# Designing a helical minibinder against GrpE

A phenylalanine near the start of a helix marks one end of the binding site on GrpE from an unclassified Erysipelothrix. From there, a largely hydrophobic surface runs to another phenylalanine, with charged residues along its edges. All structures and binding effects described here were predicted from computer models, and none was measured.

Target sequence: MLEIETLKNDYLKTFADTENLKKRLQREHEQTRKYRIQSFALSVLPVIDNLERALSQDTSDEAFREGVKMIYDRLMASLLAEGVEPIEALNQPFDPNIHQAMMMEEVEGVEPNTVVMELQKGYMLKDRILRASLVKVSQ

Starting binder, 87 residues: DEEEAEELAEQAELLAPVISDVIDLFKKYSKKNPNLDKEKFKKYAKKAEKAIKRVKEIAKSDKKDVKEMKELIKELVELILKILKLL

The predicted pose of the binder on its target:
């Protein structure tokens, strides 16, 4: 009788351990699939940065600007479909988890610790940081 | 592995229209601006077309060389950036 109870308890423990391992492995597999595009998205960010710079330049050639805009929109739409989204930075409270302060400046009329300039746009992949925003923060 | 190779093929399919658009933009703009470096453009565009063809070739093969596909995708992104910087 006691030996039977011991074997039952050992079986239940082994079964529970197996189920916990299975749940952990399933969770790790899901994580891998969820973020599989991360390396690719990171490598594309400089292309996006370059397109944004071209769009911000003063030029009278509207056909050129429209061509750059079309390429930018296509690339951004493709990345958005994969879960890549820009981080909101300008005029937000500084958050060291998603922003990286490159400069600090006293700005009259602005609360301390506020993002006053976005130097480089940051991006999220779903709920993970791909690249923090580079910002100037008020003091 | 075949799942990773399929994902890399999808990344190439995403980049193909982007590269085509960048090449078309350069050709259109070069007609208005003769100072653009057309020799570097031709070199980069040829390399980009070759790399896209190679990724698709590997994706259809029985032996899927994931390492080569990753290198080709990285090269494609770099070539897009190089062409844009000529503008």
């Amino acid at each position: 009788m006691l030996e039977i109870e011991t074997l039952k308890n050992d079986y239940l423990k082994t079964f529970a351990d197996t189920e916990n391992l299975k749940k952990r492995l399933q969770r790790e597999h899901e994580q891998t699939r969820k973020y599989r595009i991360q390396s690719f998205a990171l490598s594309v960010l400089p292309v996006i940065d370059n397109l944004e710079r071209a769009l911000s330049q003063d030029t009278s050639d509207e056909a050129f600007r429209e061509g750059v805009k079309m390429i930018y929109d296509r690339l951004m739409a493709s990345l958005l479909a994969e879960g890549v989204e820009p981080i909101e930075a300008l005029n937000q409270p500084f958050d060291p988890n998603i922003h990286q302060a490159m400069m600090m400046e006293e700005v009259e009329g602005v609360e301390p610790n506020t993002v006053v300039m976005e130097l480089q746009k940051g991006y999220m992949l779903k709920d993970r940081i791909l690249r923090a925003s580079l910002v100037k923060v008020s003091q | 592995d075949e799942e990773e190779a399929e994902e890399l093929a999808e990344q190439a399919e995403l980049l193909a229209p982007v590269i085509s658009d960048v090449i078309d933009l350069f050709k259109k703009y070069s007609k208005k601006n003769p100072n653009l470096d057309k020799e570097k453009f031709k070199k980069y565009a040829k390399k980009a077309e070759k790399a896209i063809k190679r990724v698709k070739e590997i994706a259809k093969s029985d032996k899927k060389d994931v390492k080569e596909m990753k290198e080709l995708i990285k090269e494609l992104v770099e070539l897009i950036l190089k062409i844009l910087k000529l503008l």

In the starting model, binder helices 1 and 3 covered the surface between the target's Phe40 and Phe64, and helix 1 formed salt bridges to its Arg36, Asp61 and Arg74. Each candidate was made from and compared with the baseline, the best design up to that point. All mutations were in the binder, and the contact partners named below belong to the target.

## Asp21→Lys, Leu25→Tyr and Lys32→Glu

Asp21 and Lys32, in helix 1, formed salt bridges with Arg74 and Asp61, respectively. Asp21 also touched Ile71, and Leu25 lay against Phe64, Gly67, Val68 and Ile71. The calculation disfavored the candidate, which could not be placed reliably on the target. Both charge reversals would be expected to cause repulsion, and tyrosine may have been too large, but these effects were not separated.

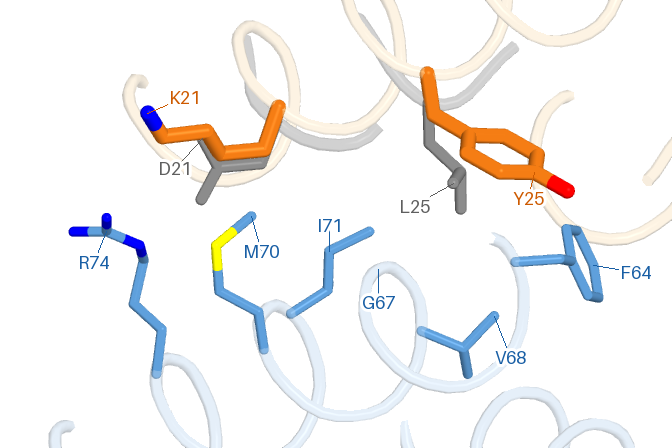
Leu25→Tyr and Asp21→Lys overlaid on the earlier pose near Phe64, Ile71 and Arg74, with old side chains gray, new ones orange and target residues blue. Each close-up shows one of several predicted models, with close polar atoms joined by dashes; some don't hold up in repeat predictions, and the text doesn't count them.

## Ala5→Glu

Ala5, early in helix 1, had no persistent contact with the target. Its replacement was predicted to be helpful, and this candidate became the baseline.

Glu5 made no lasting contact either. Elsewhere, binder Phe26 reached Phe64 and binder Leu84 reached Asn50, while the Lys32 salt bridge and the contacts of binder Pro17 with Arg74 and binder Val77 with Val44 disappeared. Binder Glu10 also came near the like-charged Glu82. These mixed changes did not explain the gain.

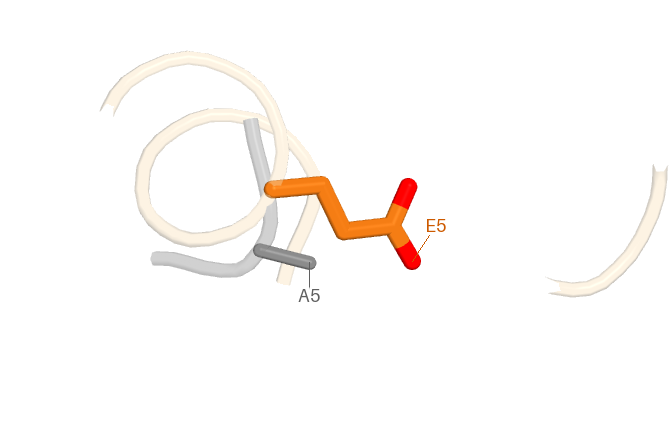
Ala5→Glu, with no target residue near enough to be drawn.

## Glu7→Gln and Leu84→Lys

Glu7 in helix 1 rested against Arg36, and Leu84 in helix 3 against Asn50 and Leu51. The pair was predicted to be very harmful, and no dependable binding pose emerged. Removing an acid beside an arginine and placing a charge against a leucine were both plausible causes.

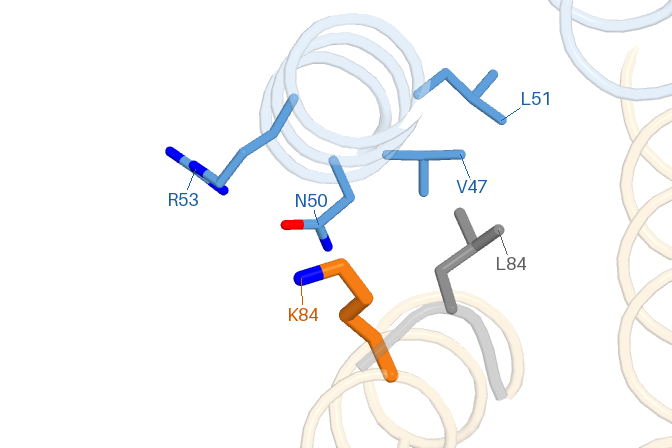
Leu84→Lys near the target's Val47, Asn50, Leu51 and Arg53.

## Glu7→Tyr

The glutamate beside Arg36 was next changed alone, a substitution disfavored by the calculation. Tyr7 lay against Arg36 and Ile37 and hydrogen-bonded to their backbone. Binder Pro17 regained Arg74, but the recent contacts with Phe64 and Asn50 were lost. The added hydrogen bonding apparently did not compensate for those losses or for the missing negative charge.

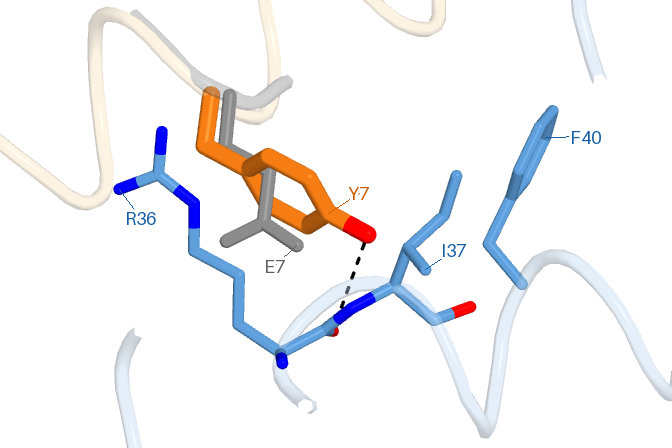
Glu7→Tyr near the target's Arg36, Ile37 and Phe40.

## Leu14→Val, Asp21→Gln and Leu81→Arg

In helix 1, Leu14 touched Phe40 and Ser78, and Asp21 touched Ile71 and paired with Arg74. Leu81 in helix 3 covered Pro46 and Val47. The calculation strongly disfavored this combination and left its position on the target uncertain. A shorter hydrophobic side chain, a lost acid and a charge on a nonpolar patch could each have contributed.

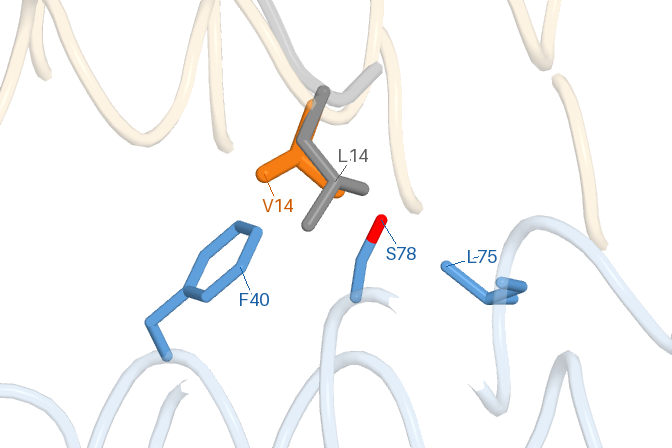
Leu14→Val near the target's Phe40, Leu75 and Ser78.

## Gln11→His, Tyr29→Arg and Glu39→Lys

Gln11 and Tyr29, both in helix 1, contacted Phe40 and Phe64, respectively, whereas Glu39 in helix 2 had no stable partner. Together the mutations were predicted to be harmful.

His11 and Arg29 kept the phenylalanine contacts, and Lys39 stayed off the interface. Binder Lys32 and Pro17 recovered their original partners, while binder Phe26 left Phe64 and binder Leu84 left Asn50. No single cause was evident.

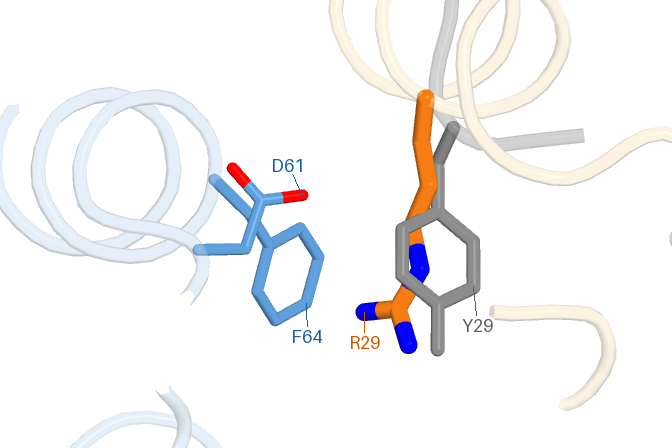
Tyr29→Arg near the target's Asp61 and Phe64.

## Glu3→Arg, Leu25→Ala and Leu87→Ile

Glu3 formed a salt bridge with Arg33, Leu25 filled the patch from Phe64 to Ile71, and the terminal Leu87 touched Phe64. The predicted effect was severely harmful, with no trustworthy pose. Alanine probably left much of the hydrophobic patch uncovered, and Arg3 may have been repelled by Arg33, although neither was tested alone.

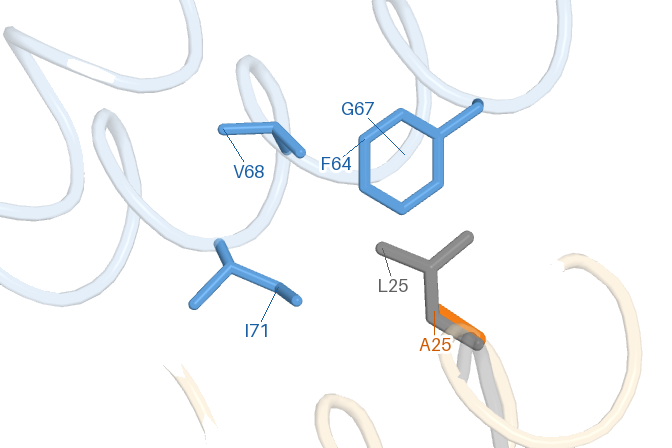
Leu25→Ala overlaid on the earlier pose beside the target's Phe64, Gly67, Val68 and Ile71.

## Tyr29→Arg, Lys85→Gln and Leu87→Ala

Tyr29 and Leu87 both contacted Phe64, while Lys85 in helix 3 only grazed Asn50 and Arg53. This candidate was strongly favored by the calculation and became the baseline.

Arg29 kept the Phe64 contact and formed a salt bridge with Asp61, as did binder Lys32. Gln85 remained peripheral, and Ala87 lightly brushed Arg53, Gln57 and Phe64. Charge pairing at Asp61 may have helped, as may removing a positive charge near Arg53. Tyr29→Arg had also appeared in a disfavored candidate, so it could not take the credit alone.

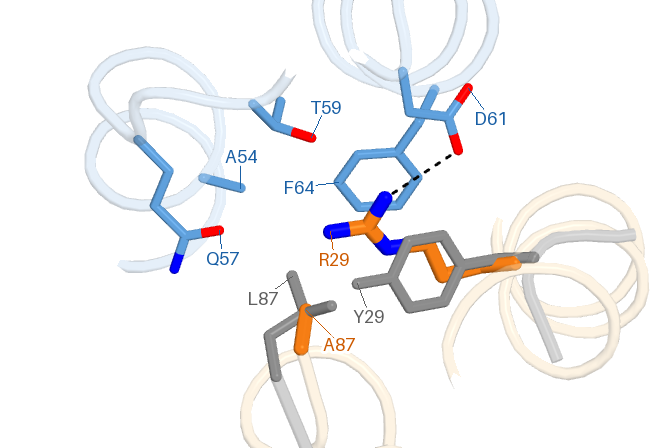
Tyr29→Arg and Leu87→Ala near the target's Gln57, Asp61 and Phe64.

## Glu3→Leu and Arg29→Ile

In this baseline, Glu3 paired with Arg36, and Arg29 engaged Asp61 and Phe64. Replacing both was predicted to be very harmful. Leu3 made a backbone hydrogen bond to Arg36, and Ile29 retained only Phe64. Binder Lys32 also lost Asp61, and binder Leu84 lost Asn50. Losing charge pairs at both ends of helix 1 was a likely explanation.

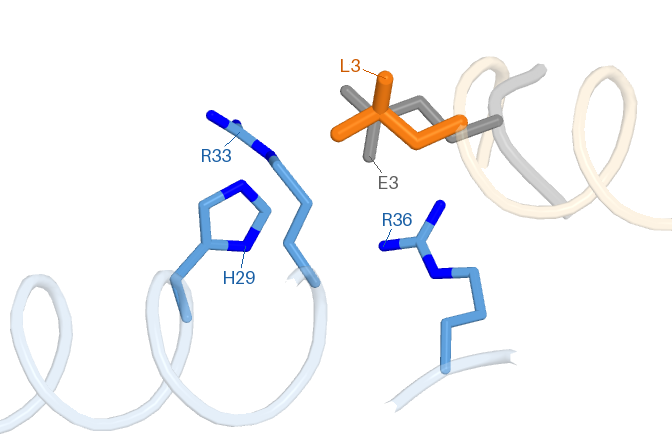
Glu3→Leu near the target's His29, Arg33 and Arg36.

## Glu7→Arg and Val22→Ala

Glu7 lay against Arg36, and Val22, midway along helix 1, against Ile71. The calculation disfavored the pair by a wide margin. Arg7 still touched Arg36, putting like charges together, and Ala22 scarcely reached Ile71. Repulsion was a plausible cause, though the smaller side chain may also have mattered.

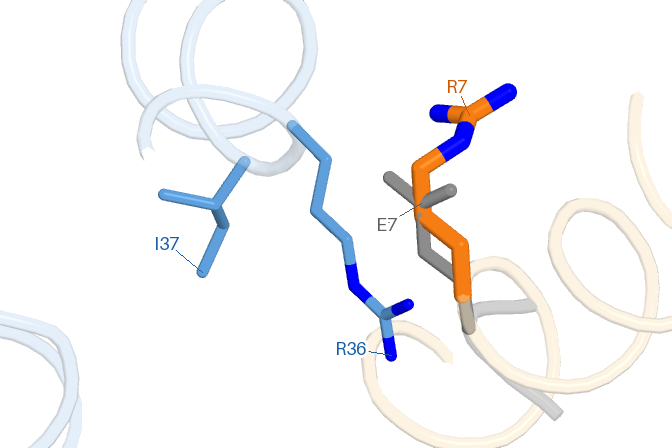
Glu7→Arg near the target's Arg36 and Ile37.

## Glu7→Asp and Pro17→Val

Glu7 touched Arg36 without a salt bridge, and Pro17, within helix 1, touched Arg74. These mutations were predicted to be helpful, and both were carried into a new baseline.

Asp7 formed a salt bridge with Arg36, Val17 kept the Arg74 contact, and binder Glu3 paired with Arg33. The shorter acid may have met the arginine at a better angle. Replacing proline, which lacks a backbone amide hydrogen, may also have steadied the helix.

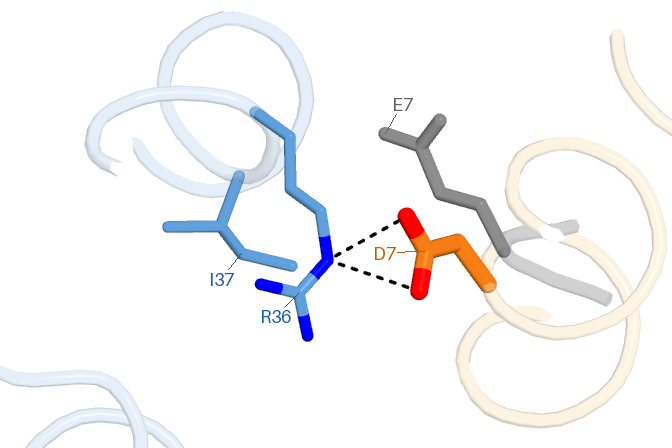
Glu7→Asp near the target's Arg36 and Ile37.

## Val22→Thr, Arg29→Tyr and Leu81→Asn

Val22 contacted Ile71, Arg29 contacted Asp61 and Phe64, and Leu81 covered Pro46 and Val47. The combination was predicted to be harmless but offered no clear gain, so the baseline stayed.

Thr22 hardly touched Ile71, and Tyr29 kept only Phe64. Asn81 preserved the leucine's contacts and hydrogen-bonded to Asn50 and the Val47 backbone. Binder Leu84 and Ala87 gained backbone hydrogen bonds to Arg53 and Gln57, respectively. This edge of the site appeared to accept a neutral polar side chain with partners in reach.

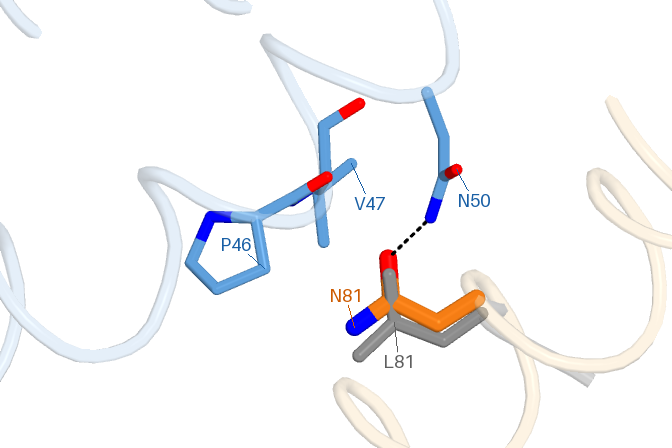
Leu81→Asn near the target's Pro46, Val47 and Asn50.

## Gln11→Leu

Gln11 sat against Phe40, as did binder Leu14 and Leu15. This single mutation was strongly disfavored by the calculation.

Leu11 still touched Phe40, and binder Leu8 and Lys70 joined it, but Leu14 and Leu15 lost the ring. Binder Leu81 also gained Asn50. The more hydrophobic side chain seemed to have rearranged the packing around Phe40 at the expense of better contacts.

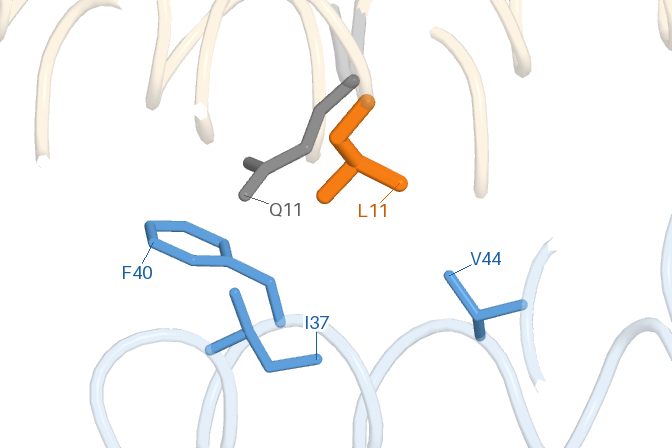
Gln11→Leu near the target's Ile37, Phe40 and Val44.

## Asp21→Gln and Arg29→Ile

Asp21 paired with Arg74 and touched Ile71, while Arg29 paired with Asp61 and touched Phe64. The calculation judged the double mutation markedly harmful. Both hydrophobic contacts survived, but Gln21 offered Arg74 only a hydrogen bond, Ile29 could not pair with Asp61, and binder Phe26 left Phe64. A neutral hydrogen bond may have been a poor substitute for the Arg74 salt bridge, though Ile29 could share the blame.

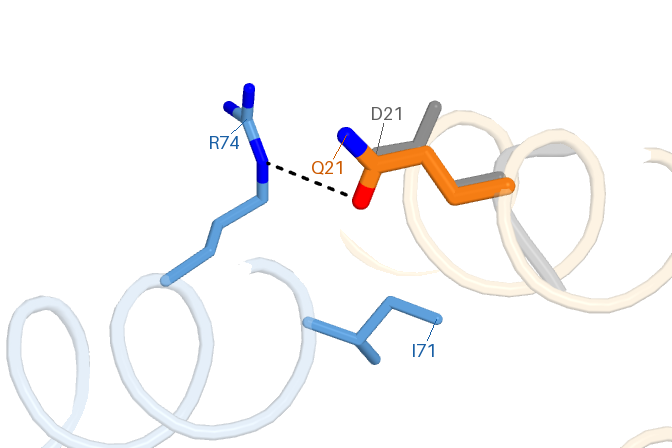
Asp21→Gln near the target's Ile71 and Arg74.

## Glu3→Leu, Arg29→Gln and Leu84→Tyr

Glu3 and Arg29 formed salt bridges with Arg33 and Asp61, respectively; Arg29 also touched Phe64, and Leu84 lay on Asn50 and Leu51. This set was heavily disfavored by the calculation. Leu3 had no regular partner, Gln29 retained only Phe64, and Tyr84 only Leu51. Lost charge pairing and a poorly fitting ring were both possible reasons.

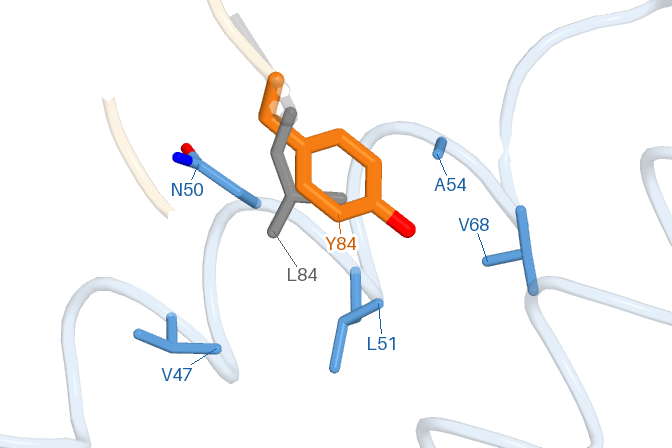
Leu84→Tyr near the target's Val47, Asn50, Leu51, Ala54 and Val68.

## Val22→Thr and Arg29→Tyr

The residues facing Ile71 (Val22) and Asp61 and Phe64 (Arg29) were changed again, now with Leu81 intact. The predicted effect was neutral, and the baseline was retained.

Thr22 made only a glancing contact, Tyr29 stayed on Phe64, and binder Leu14 reached Leu75. The Arg29 salt bridge thus appeared dispensable here, perhaps because tyrosine suited the phenylalanine and binder Lys32 still served Asp61. The similar result with Asn81 suggested that it had made little net difference.

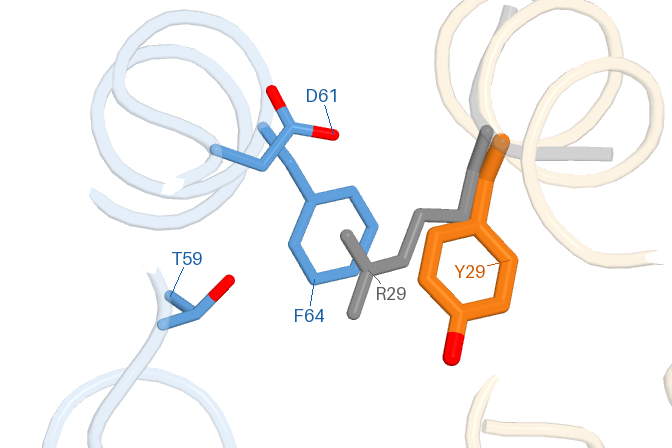
Arg29→Tyr near the target's Thr59, Asp61 and Phe64.

## Glu3→Pro, Asp21→Ile and Lys32→Glu

These helix 1 residues formed salt bridges with Arg33, Arg74 and Asp61, respectively, and Asp21 also touched Ile71. The calculation strongly disfavored their replacement.

Pro3 had no sustained contact, Ile21 kept only Ile71, and Glu32 put a like charge near Asp61. Binder Leu14 and Val18 gained Leu75, while binder Val22 lost Ile71. The added hydrophobic contact apparently could not offset the lost charge complementarity.

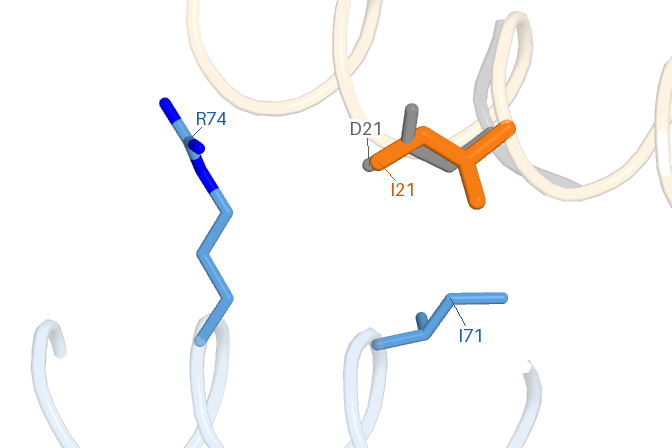
Asp21→Ile near the target's Ile71 and Arg74.

## Val22→Thr

Val22, which rested on Ile71, was mutated alone. The change was predicted to be harmless, with no clear benefit, and was not kept. Thr22 only skimmed Ile71, suggesting that close packing here mattered little when a side chain of similar shape remained.

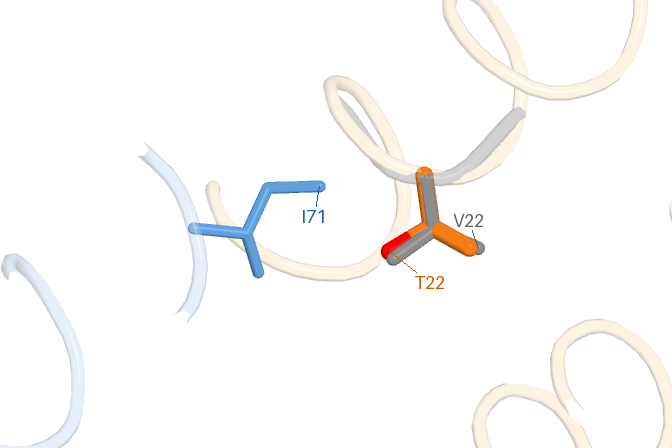
Val22→Thr beside the target's Ile71.

## The final design and what the predictions favor

The best design was the baseline established by Glu7→Asp and Pro17→Val, which also carried Ala5→Glu, Tyr29→Arg, Lys85→Gln and Leu87→Ala. The calculation strongly favored it over the start and modelled its interface with confidence.

Final sequence: DEEEEEDLAEQAELLAVVISDVIDLFKKRSKKNPNLDKEKFKKYAKKAEKAIKRVKEIAKSDKKDVKEMKELIKELVELILKILQLA

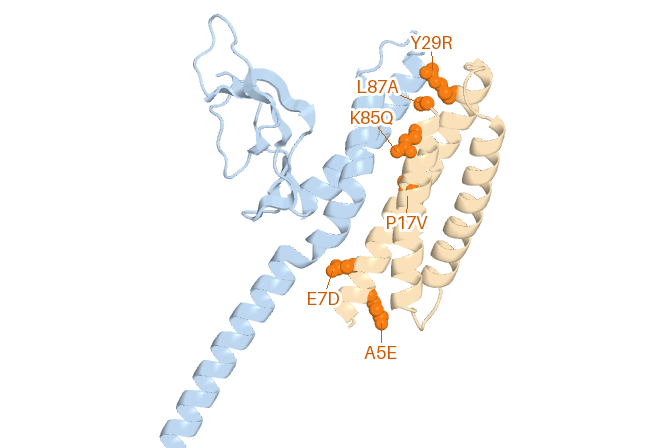
The final complex, with the target pale blue, the binder pale orange and side chains that differ from the start as orange spheres.

The predictions favored a hydrophobic center. Binder Gln11, Leu14, Leu15 and Ile73 surrounded the target's Phe40, with glutamine clearly preferred to leucine at position 11. Binder Leu25, Phe26 and Arg29 covered Phe64, while Ile80, Leu81 and Leu84 lay along the stretch from Pro46 to Leu51. Threonine at binder position 22, tyrosine at 29 and asparagine at 81 were tolerated in the combinations tried.

Around this center, the predictions favored opposite charges: acids at binder positions 3, 7 and 21 for the target's Arg33, Arg36 and Arg74, and lysine at 32, with arginine optional at 29, for Asp61.

The changes to avoid were removing those acids, reversing the charge at 32, resizing Leu25, placing isoleucine or glutamine at 29, and putting positive charges at 81 or 84. Most of these were tested only alongside other mutations, so their individual predicted costs remained uncertain.